Researcher: The target is a bacterial winged helix DNA-binding domain-containing protein: MPDLNKIIHQPARLKIMAMLNAMPIDADVDFVYLRDELKMTDGNLGSHLTKLEDANYLKQKKTFVGKKPRTYIRLTSKGRSHFETHVTLLKEILG

The starting design is a 94-residue minibinder: SEEELKEVDEELKLVKKERKELEEKFKDVSRKFKERFLERLEKKLKKGEGVDEEKVERRAELFEQHVRFFKEDLKELEELRKRLERLRKKLKKS

In silico complex, binder last:
């Protein structure tokens, strides 16, 4: 019997995972886009992304567009599977 | 510096926002659990209808996990708030 996922259950991280899960498989999502949609600061979003990446639920790719650094985020298959399991358990709580 | 103090003030605002969202989510999930599961279960018991005891126990266990995670998240946010307040005090003294 699976348990709720402590890392994903936190509201900010749940929102991040939900937004990434809604994207096409293997889509790279721009950090600034996520930050603005979730109304977070760089530090706030970065901290949550680090916790999710440490769990191997997503990967961050740092690159450059011109001279400006850009960070892209992609959900892993593990992250997608764990998010979908977590959502199923949340629905089970509610009956 | 003034930039650092501004950054700390912004982070404190976000910690307050995250706490509010955490509390709102907790209230919403708890209300739905009460309405959709406990009240429905109570009505079945009053009518003498059978219940699946294993499903009832499982849902209660998942809800307990939800409550525990909420308490842990609140604790983490409060610890972060305290660290930011200490940093804010240091920056004001310099």
């Amino acid at each position: 019997m699976p348990d709720l996922n402590k890392i994903i259950h936190q509201p900010a991280r749940l929102k991040i995972m939900a937004m990434l899960n809604a994207m096409p498989i293997d889509a790279d999502v721009d950090f600034v886009y996520l930050r603005d949609e979730l109304k977070m600061t760089d530090g706030n979003l970065g901290s949550h992304l680090t916790k999710l990446e440490d769990a191997n639920y997503l990967k961050q790719k740092k690159t450059f567009v011109g001279k400006k650094p850009r960070t892209y985020i992609r959900l892993t298959s593990k992250g997608r599977s764990h998010f979908e399991t977590h959502v199923t358990l949340l629905k089970e709580i509610l009956g | 510096s003034e930039e650092e103090l501004k950054e700390v003030d912004e982070e404190l605002k976000l910690v307050k926002k995250e706490r509010k969202e955490l509390e709102e989510k907790f209230k919403d999930v708890s209300r739905k659990f009460k309405e959709r599961f406990l009240e429905r279960l109570e009505k079945k018991l009053k009518k003498g209808e059978g219940v699946d005891e294993e499903k009832v126990e499982r849902r209660a266990e998942l809800f307990e996990q939800h409550v525990r995670f909420f308490k842990e998240d609140l604790k983490e946010l409060e610890e972060l708030r305290k660290r930011l307040e200490r940093l804010r005090k240091k920056l004001k003294k310099s």

How does it sit?

Modeller: Its first helix runs past the target's Thr41, Asn44, His48 and Pro11 to Leu94. Its second lies against the target's N-terminal loop and the helix containing Glu92 and Ile93. All structures and outcomes here are computer predictions, with no laboratory measurement behind them. Each round compares a mutation in the binder with the reference, the best design so far.

Researcher: Is Arg59Lys, in the second helix, an improvement or a regression?

Modeller: Neither; predicted binding is on par. Both side chains only graze the target's Glu92 and Gly95, so the starting design remains the reference.

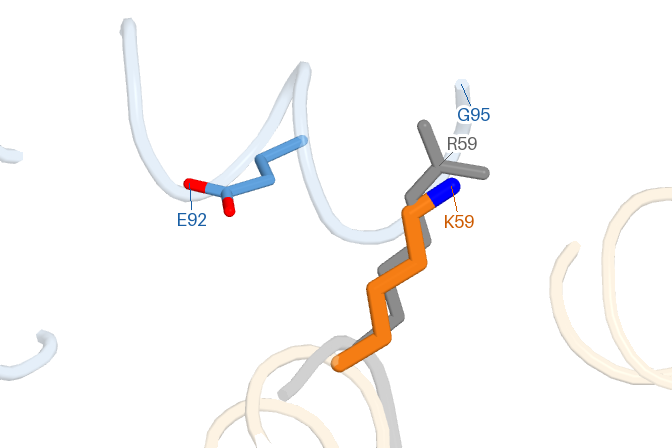
Arg59Lys near Glu92 and Gly95, with the old side chain gray, the new one orange and target residues blue. Each close-up shows one of several predicted models, with close polar atoms joined by dashes; the text counts only contacts that most of the models share.

Researcher: Could Phe69His, further along that helix, boost binding?

Modeller: No, predicted binding falls sharply. Phenylalanine rests against the target's Leu4, Lys6 and His9, while the histidine variant cannot be placed reliably. Its ring may be too polar for this spot.

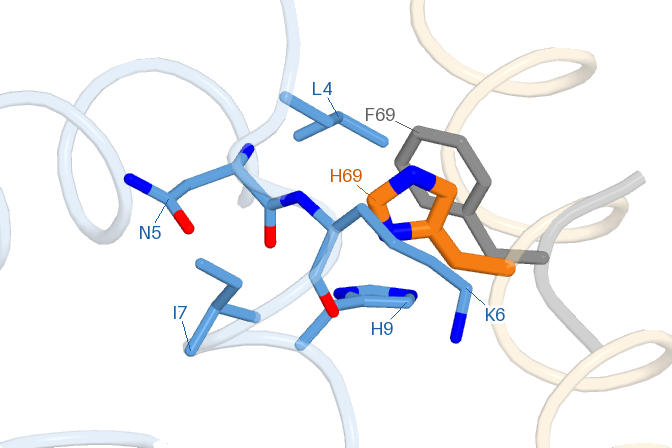
Phe69His overlaid on the earlier pose, beside target residues Leu4 to Ile7 and His9.

Researcher: Does Arg59Met favour binding or disfavour it?

Modeller: Neither, the prediction suggests. Methionine lies against the target's Glu92 and Ile93, closer than arginine, but the binder's Leu62 loses contact with Glu92. Gains and losses may cancel, and the reference stays.

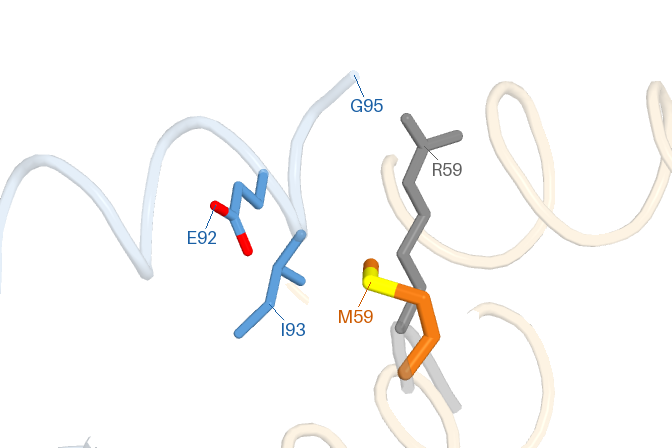
Arg59Met beside the target's Glu92, Ile93 and Gly95.

Researcher: Does Gln65Lys, in the second helix, leave binding unchanged?

Modeller: No, computed binding goes down. Glutamine hydrogen-bonds to the target's Asp3 and the backbone of Leu4. Lysine forms a salt bridge with Asp3 but lets go of Leu4, apparently a poor trade.

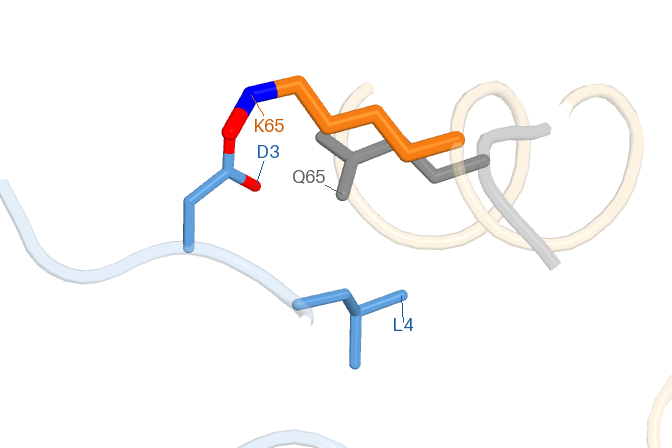
Gln65Lys beside the target's Asp3 and Leu4.

Researcher: In the first helix, is Glu18Arg a step forward or back?

Modeller: A large step back in predicted binding. Glutamate hydrogen-bonds to the target's Asn44 and His48; with arginine, no dependable pose emerges. A longer, positive side chain presumably cannot replace that hydrogen-bond acceptor.

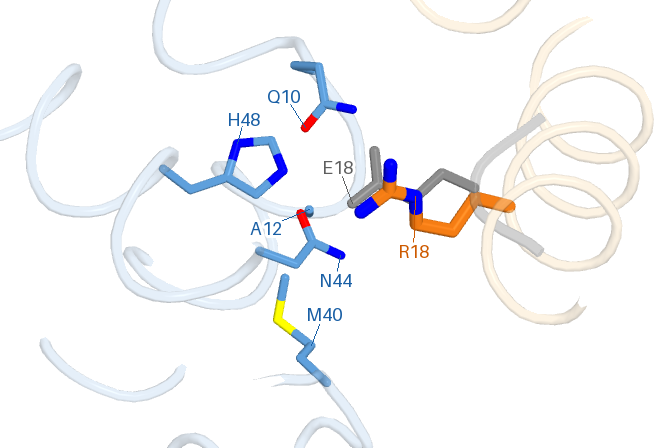
Glu18Arg with the target's Gln10, Ala12, Met40, Asn44 and His48.

Researcher: Could Leu22Val, a turn along, strengthen binding?

Modeller: Yes, it is predicted to, and it becomes the reference. Both residues touch the target's Pro11, and elsewhere the binder's Glu72 gains a salt bridge to the target's Lys6. The smaller side chain may let the binder settle better, though the contacts don't establish why.

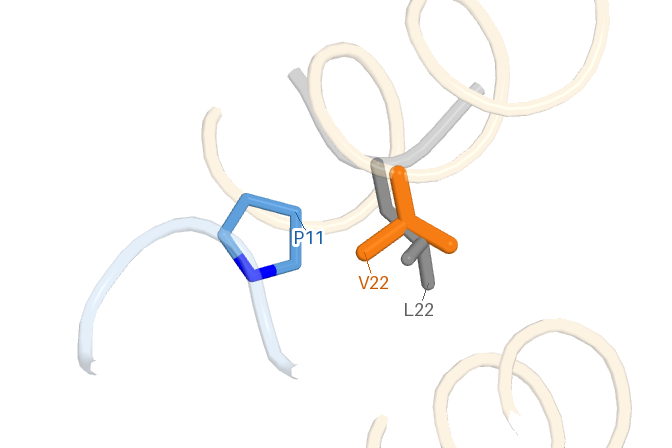
Leu22Val against the target's Pro11.

Researcher: Does Phe69Asn help or hinder?

Modeller: It greatly hinders modelled binding. In this reference, phenylalanine covers the target's Leu4, Asn5, Lys6 and His9. The asparagine variant has no trustworthy placement, again suggesting a need for nonpolar surface here.

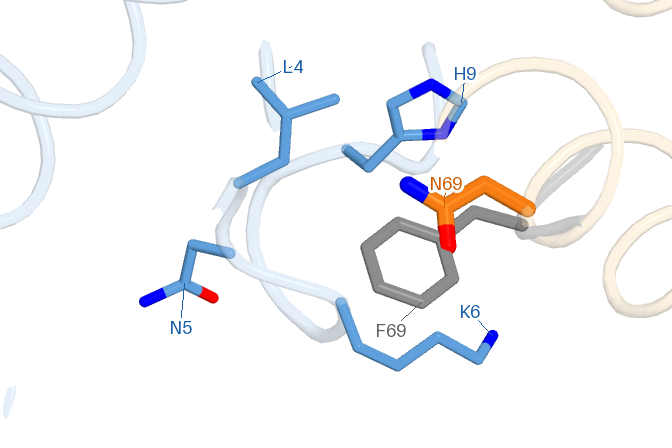
Phe69Asn overlaid on the earlier pose, with the target's Leu4, Asn5, Lys6 and His9.

Researcher: Does binding stay the same with Arg58Leu, in the second helix?

Modeller: No, it is expected to drop. Arginine touches the target's Met1, hydrogen-bonds to the Pro2 backbone and forms a salt bridge with Glu92. Leucine merely leans on Pro2 and Glu92. The binder's Arg59 takes over the salt bridge, seemingly without making up the loss.

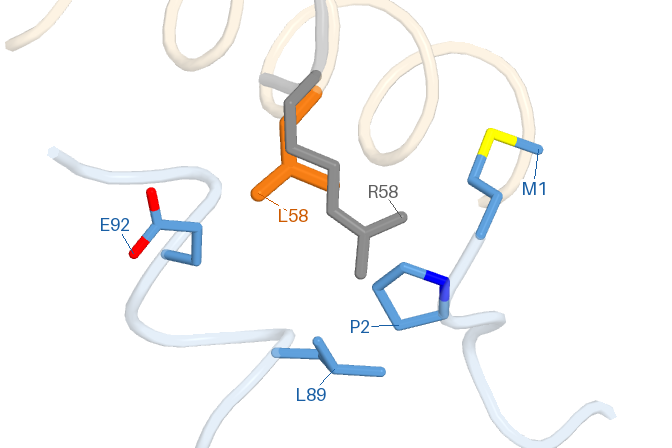
Arg58Leu among the target's Met1, Pro2, Leu89 and Glu92.

Researcher: Is Arg36Met, late in the first helix, better or worse?

Modeller: Neither; computed binding is comparable, so it is not kept. Arginine here only brushes the target's Leu94, as does methionine, so little seems to depend on it.

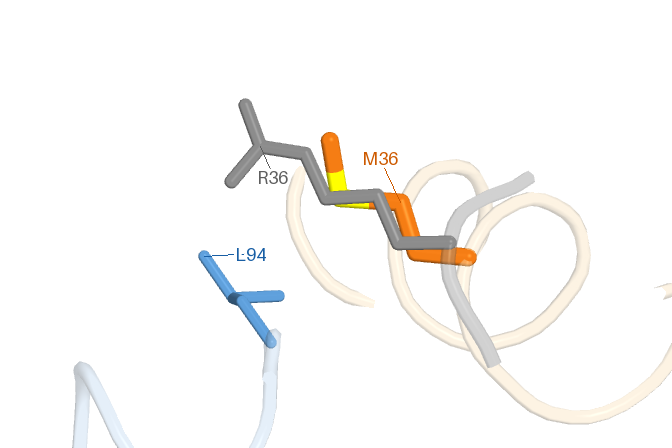
Arg36Met near the target's Leu94.

Researcher: Could His66Gln, in the second helix, improve binding?

Modeller: No, predicted binding weakens. Histidine hydrogen-bonds to the target's His9. Glutamine touches Leu4 and His9 without that bond, and the binder's Leu62 slips off the target's Leu89. The flexible amide may fit less precisely than the ring.

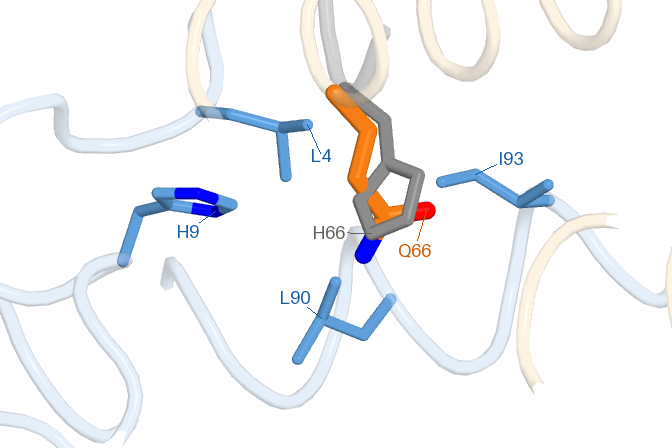
His66Gln among the target's Leu4, His9, Leu90 and Ile93.

Researcher: Is Glu18Leu favourable or unfavourable?

Modeller: Strongly unfavourable in the prediction, with the binder's position left uncertain. Leucine cannot make glutamate's hydrogen bonds to the target's Asn44 and His48. Together with the arginine result, this points to a need for the acceptor, beyond simply avoiding positive charge.

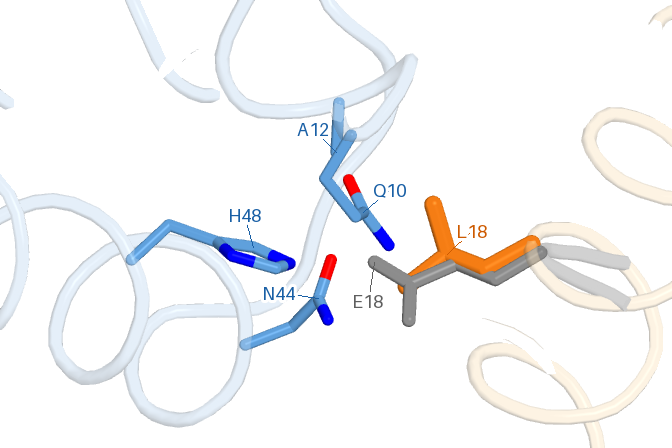
Glu18Leu overlaid on the earlier pose, with the target's Gln10, Ala12, Asn44 and His48.

Researcher: Does Lys25Tyr, in the first helix, leave binding where it is?

Modeller: No, predicted binding rises greatly, and this becomes the reference, with Val22 retained. Lysine by now scarcely reaches the target's Leu14, whereas tyrosine sits against the target's Pro11. Aromatic rings pack well on proline, which plausibly explains the gain. The binder's Glu18 also adds a hydrogen bond to the target's Gln10.

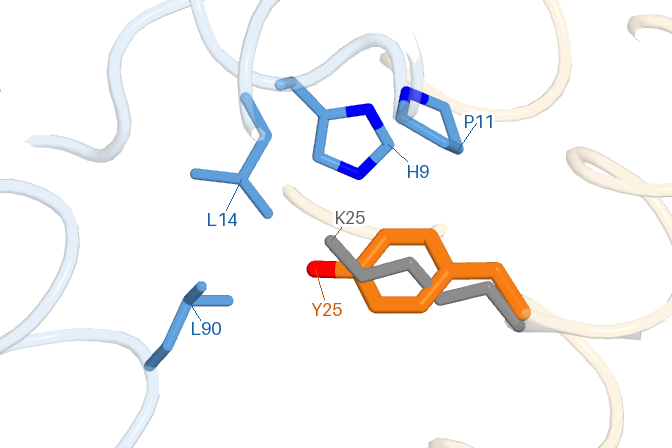
Lys25Tyr with the target's His9, Pro11, Leu14 and Leu90.

Researcher: On this new reference, is Phe69Asn an improvement or a regression?

Modeller: A large predicted regression again. This time there is a pose to read: asparagine keeps the target's Lys6 and His9 but loses Leu4 and Asn5, while the binder's Arg59 and Phe63 release the target's Ile93. Tyr25 apparently cannot compensate for the missing hydrophobic bulk.

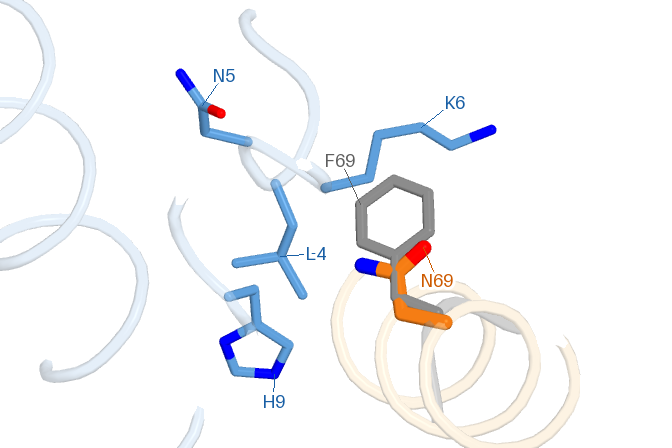
Phe69Asn beside the target's Leu4, Asn5, Lys6 and His9.

Researcher: Could Glu11Asp, early in the first helix, boost binding?

Modeller: No, it is expected to stay level, so Glu11 remains. The shorter acid gives up packing against the target's Thr41 but keeps the hydrogen bond to it, which seems sufficient.

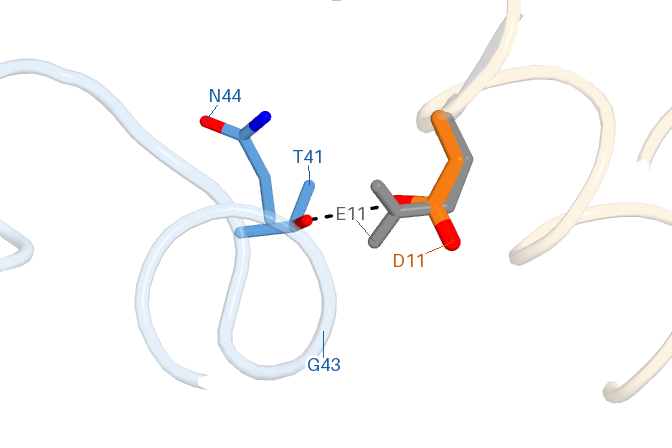
Glu11Asp near the target's Thr41, Gly43 and Asn44.

Researcher: Does His66Asn favour binding or disfavour it?

Modeller: The prediction disfavours it. In this reference, histidine both hydrogen-bonds to the target's His9 and rests against it; asparagine keeps only the bond. Since glutamine touches without bonding and also falls short, the position probably needs both.

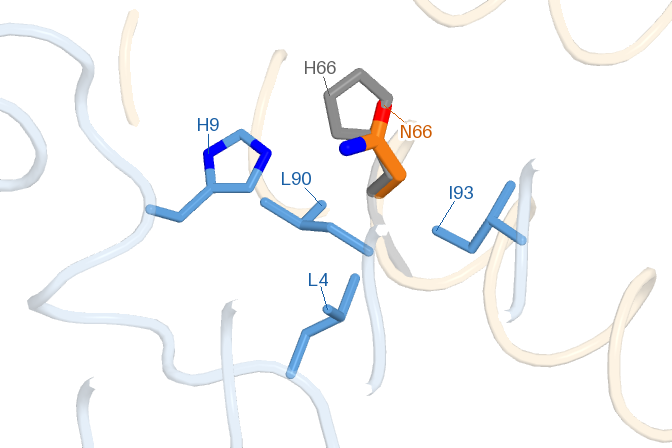
His66Asn among the target's Leu4, His9, Leu90 and Ile93.

Researcher: Is binding unchanged by Val15Thr, in the first helix?

Modeller: No, computed binding drops steeply. Neither residue contacts the target consistently, so direct contacts don't explain it. Further away, the binder's Leu62 and Phe63 lose the target's Leu89 and Ile93. A hydroxyl replacing a methyl might disturb the binder's own packing, but that is conjecture.

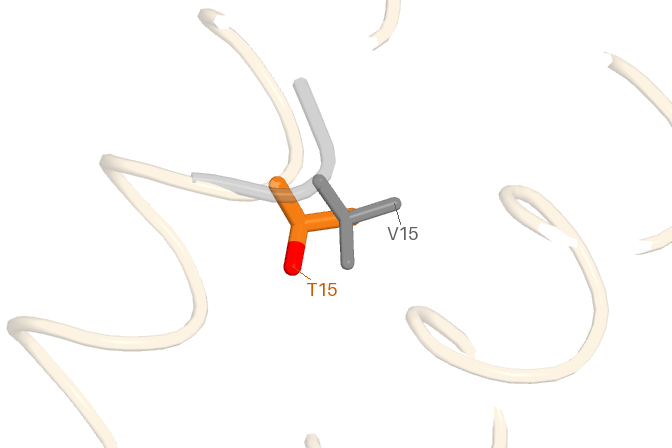
Val15Thr, with no target residue close enough to draw.

Researcher: Is Arg59Tyr a gain or a loss?

Modeller: A loss of predicted binding. In this reference, arginine hydrogen-bonds to the backbone of the target's Glu92 and Ile93, while tyrosine only touches Glu92. The binder's Phe63 also leaves Ile93. Lysine and methionine are tolerated in the starting design, so the rigid ring may be the trouble, although the backgrounds differ.

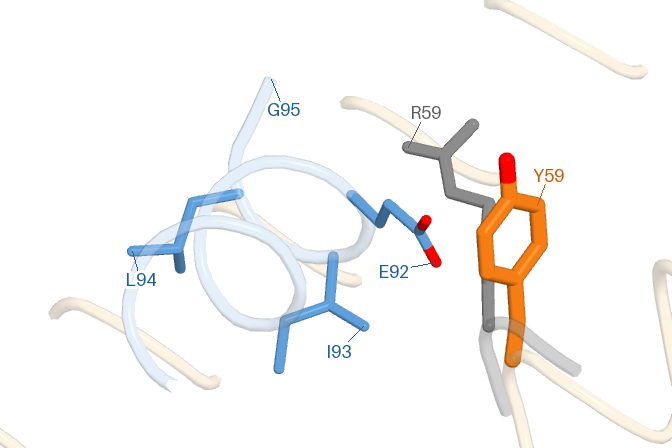
Arg59Tyr beside target residues Glu92 to Gly95.

Researcher: Could Phe69Leu increase binding?

Modeller: No, modelled binding holds level, and the reference stands. Leucine loses the target's Asn5 but still covers Leu4, Lys6 and His9. Set against histidine and asparagine, this suggests that hydrophobic bulk matters here and an aromatic ring is optional.

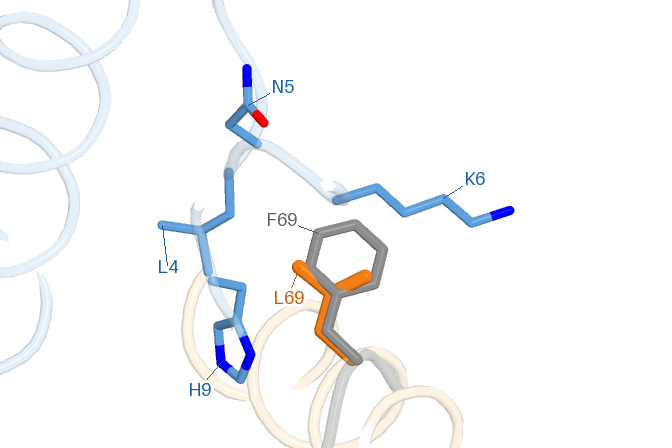
Phe69Leu beside the target's Leu4, Asn5, Lys6 and His9.

Researcher: Which design is best overall?

Modeller: Leu22Val/Lys25Tyr, with a confidently modelled interface and far better predicted binding than the start: SEEELKEVDEELKLVKKERKEVEEYFKDVSRKFKERFLERLEKKLKKGEGVDEEKVERRAELFEQHVRFFKEDLKELEELRKRLERLRKKLKKS

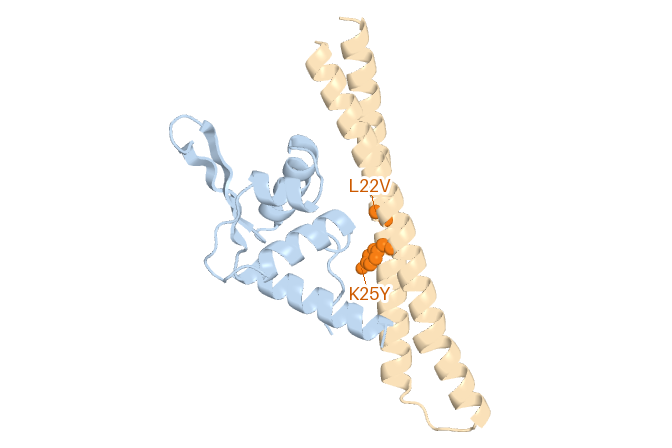
The final complex, target pale blue and binder pale orange, with the changed side chains Val22 and Tyr25 as orange spheres.

Researcher: What does this target want from a binder?

Modeller: On the first helix, the predictions favour a compact valine at 22 and a tyrosine at 25 against the target's Pro11, and glutamate at 18 to hydrogen-bond with Gln10, Asn44 and His48. Either acid serves at 11, and 36 accepts methionine.

On the second helix, they favour phenylalanine or leucine at 69 against the target's N-terminal loop, histidine at 66 against His9, glutamine at 65 for Asp3 and the Leu4 backbone, and arginine at 58 linking Pro2 with Glu92. The binder's Phe33, Leu62 and Phe63 supply hydrophobic contact around the target's Ile93, though no round varies them.

The predictions argue against polar residues at 69, arginine or leucine at 18, and tyrosine at 59. They also disfavour swaps at 58, 65 and 66 that keep only some of the contacts, and threonine at 15, even though that position has no steady hold on the target.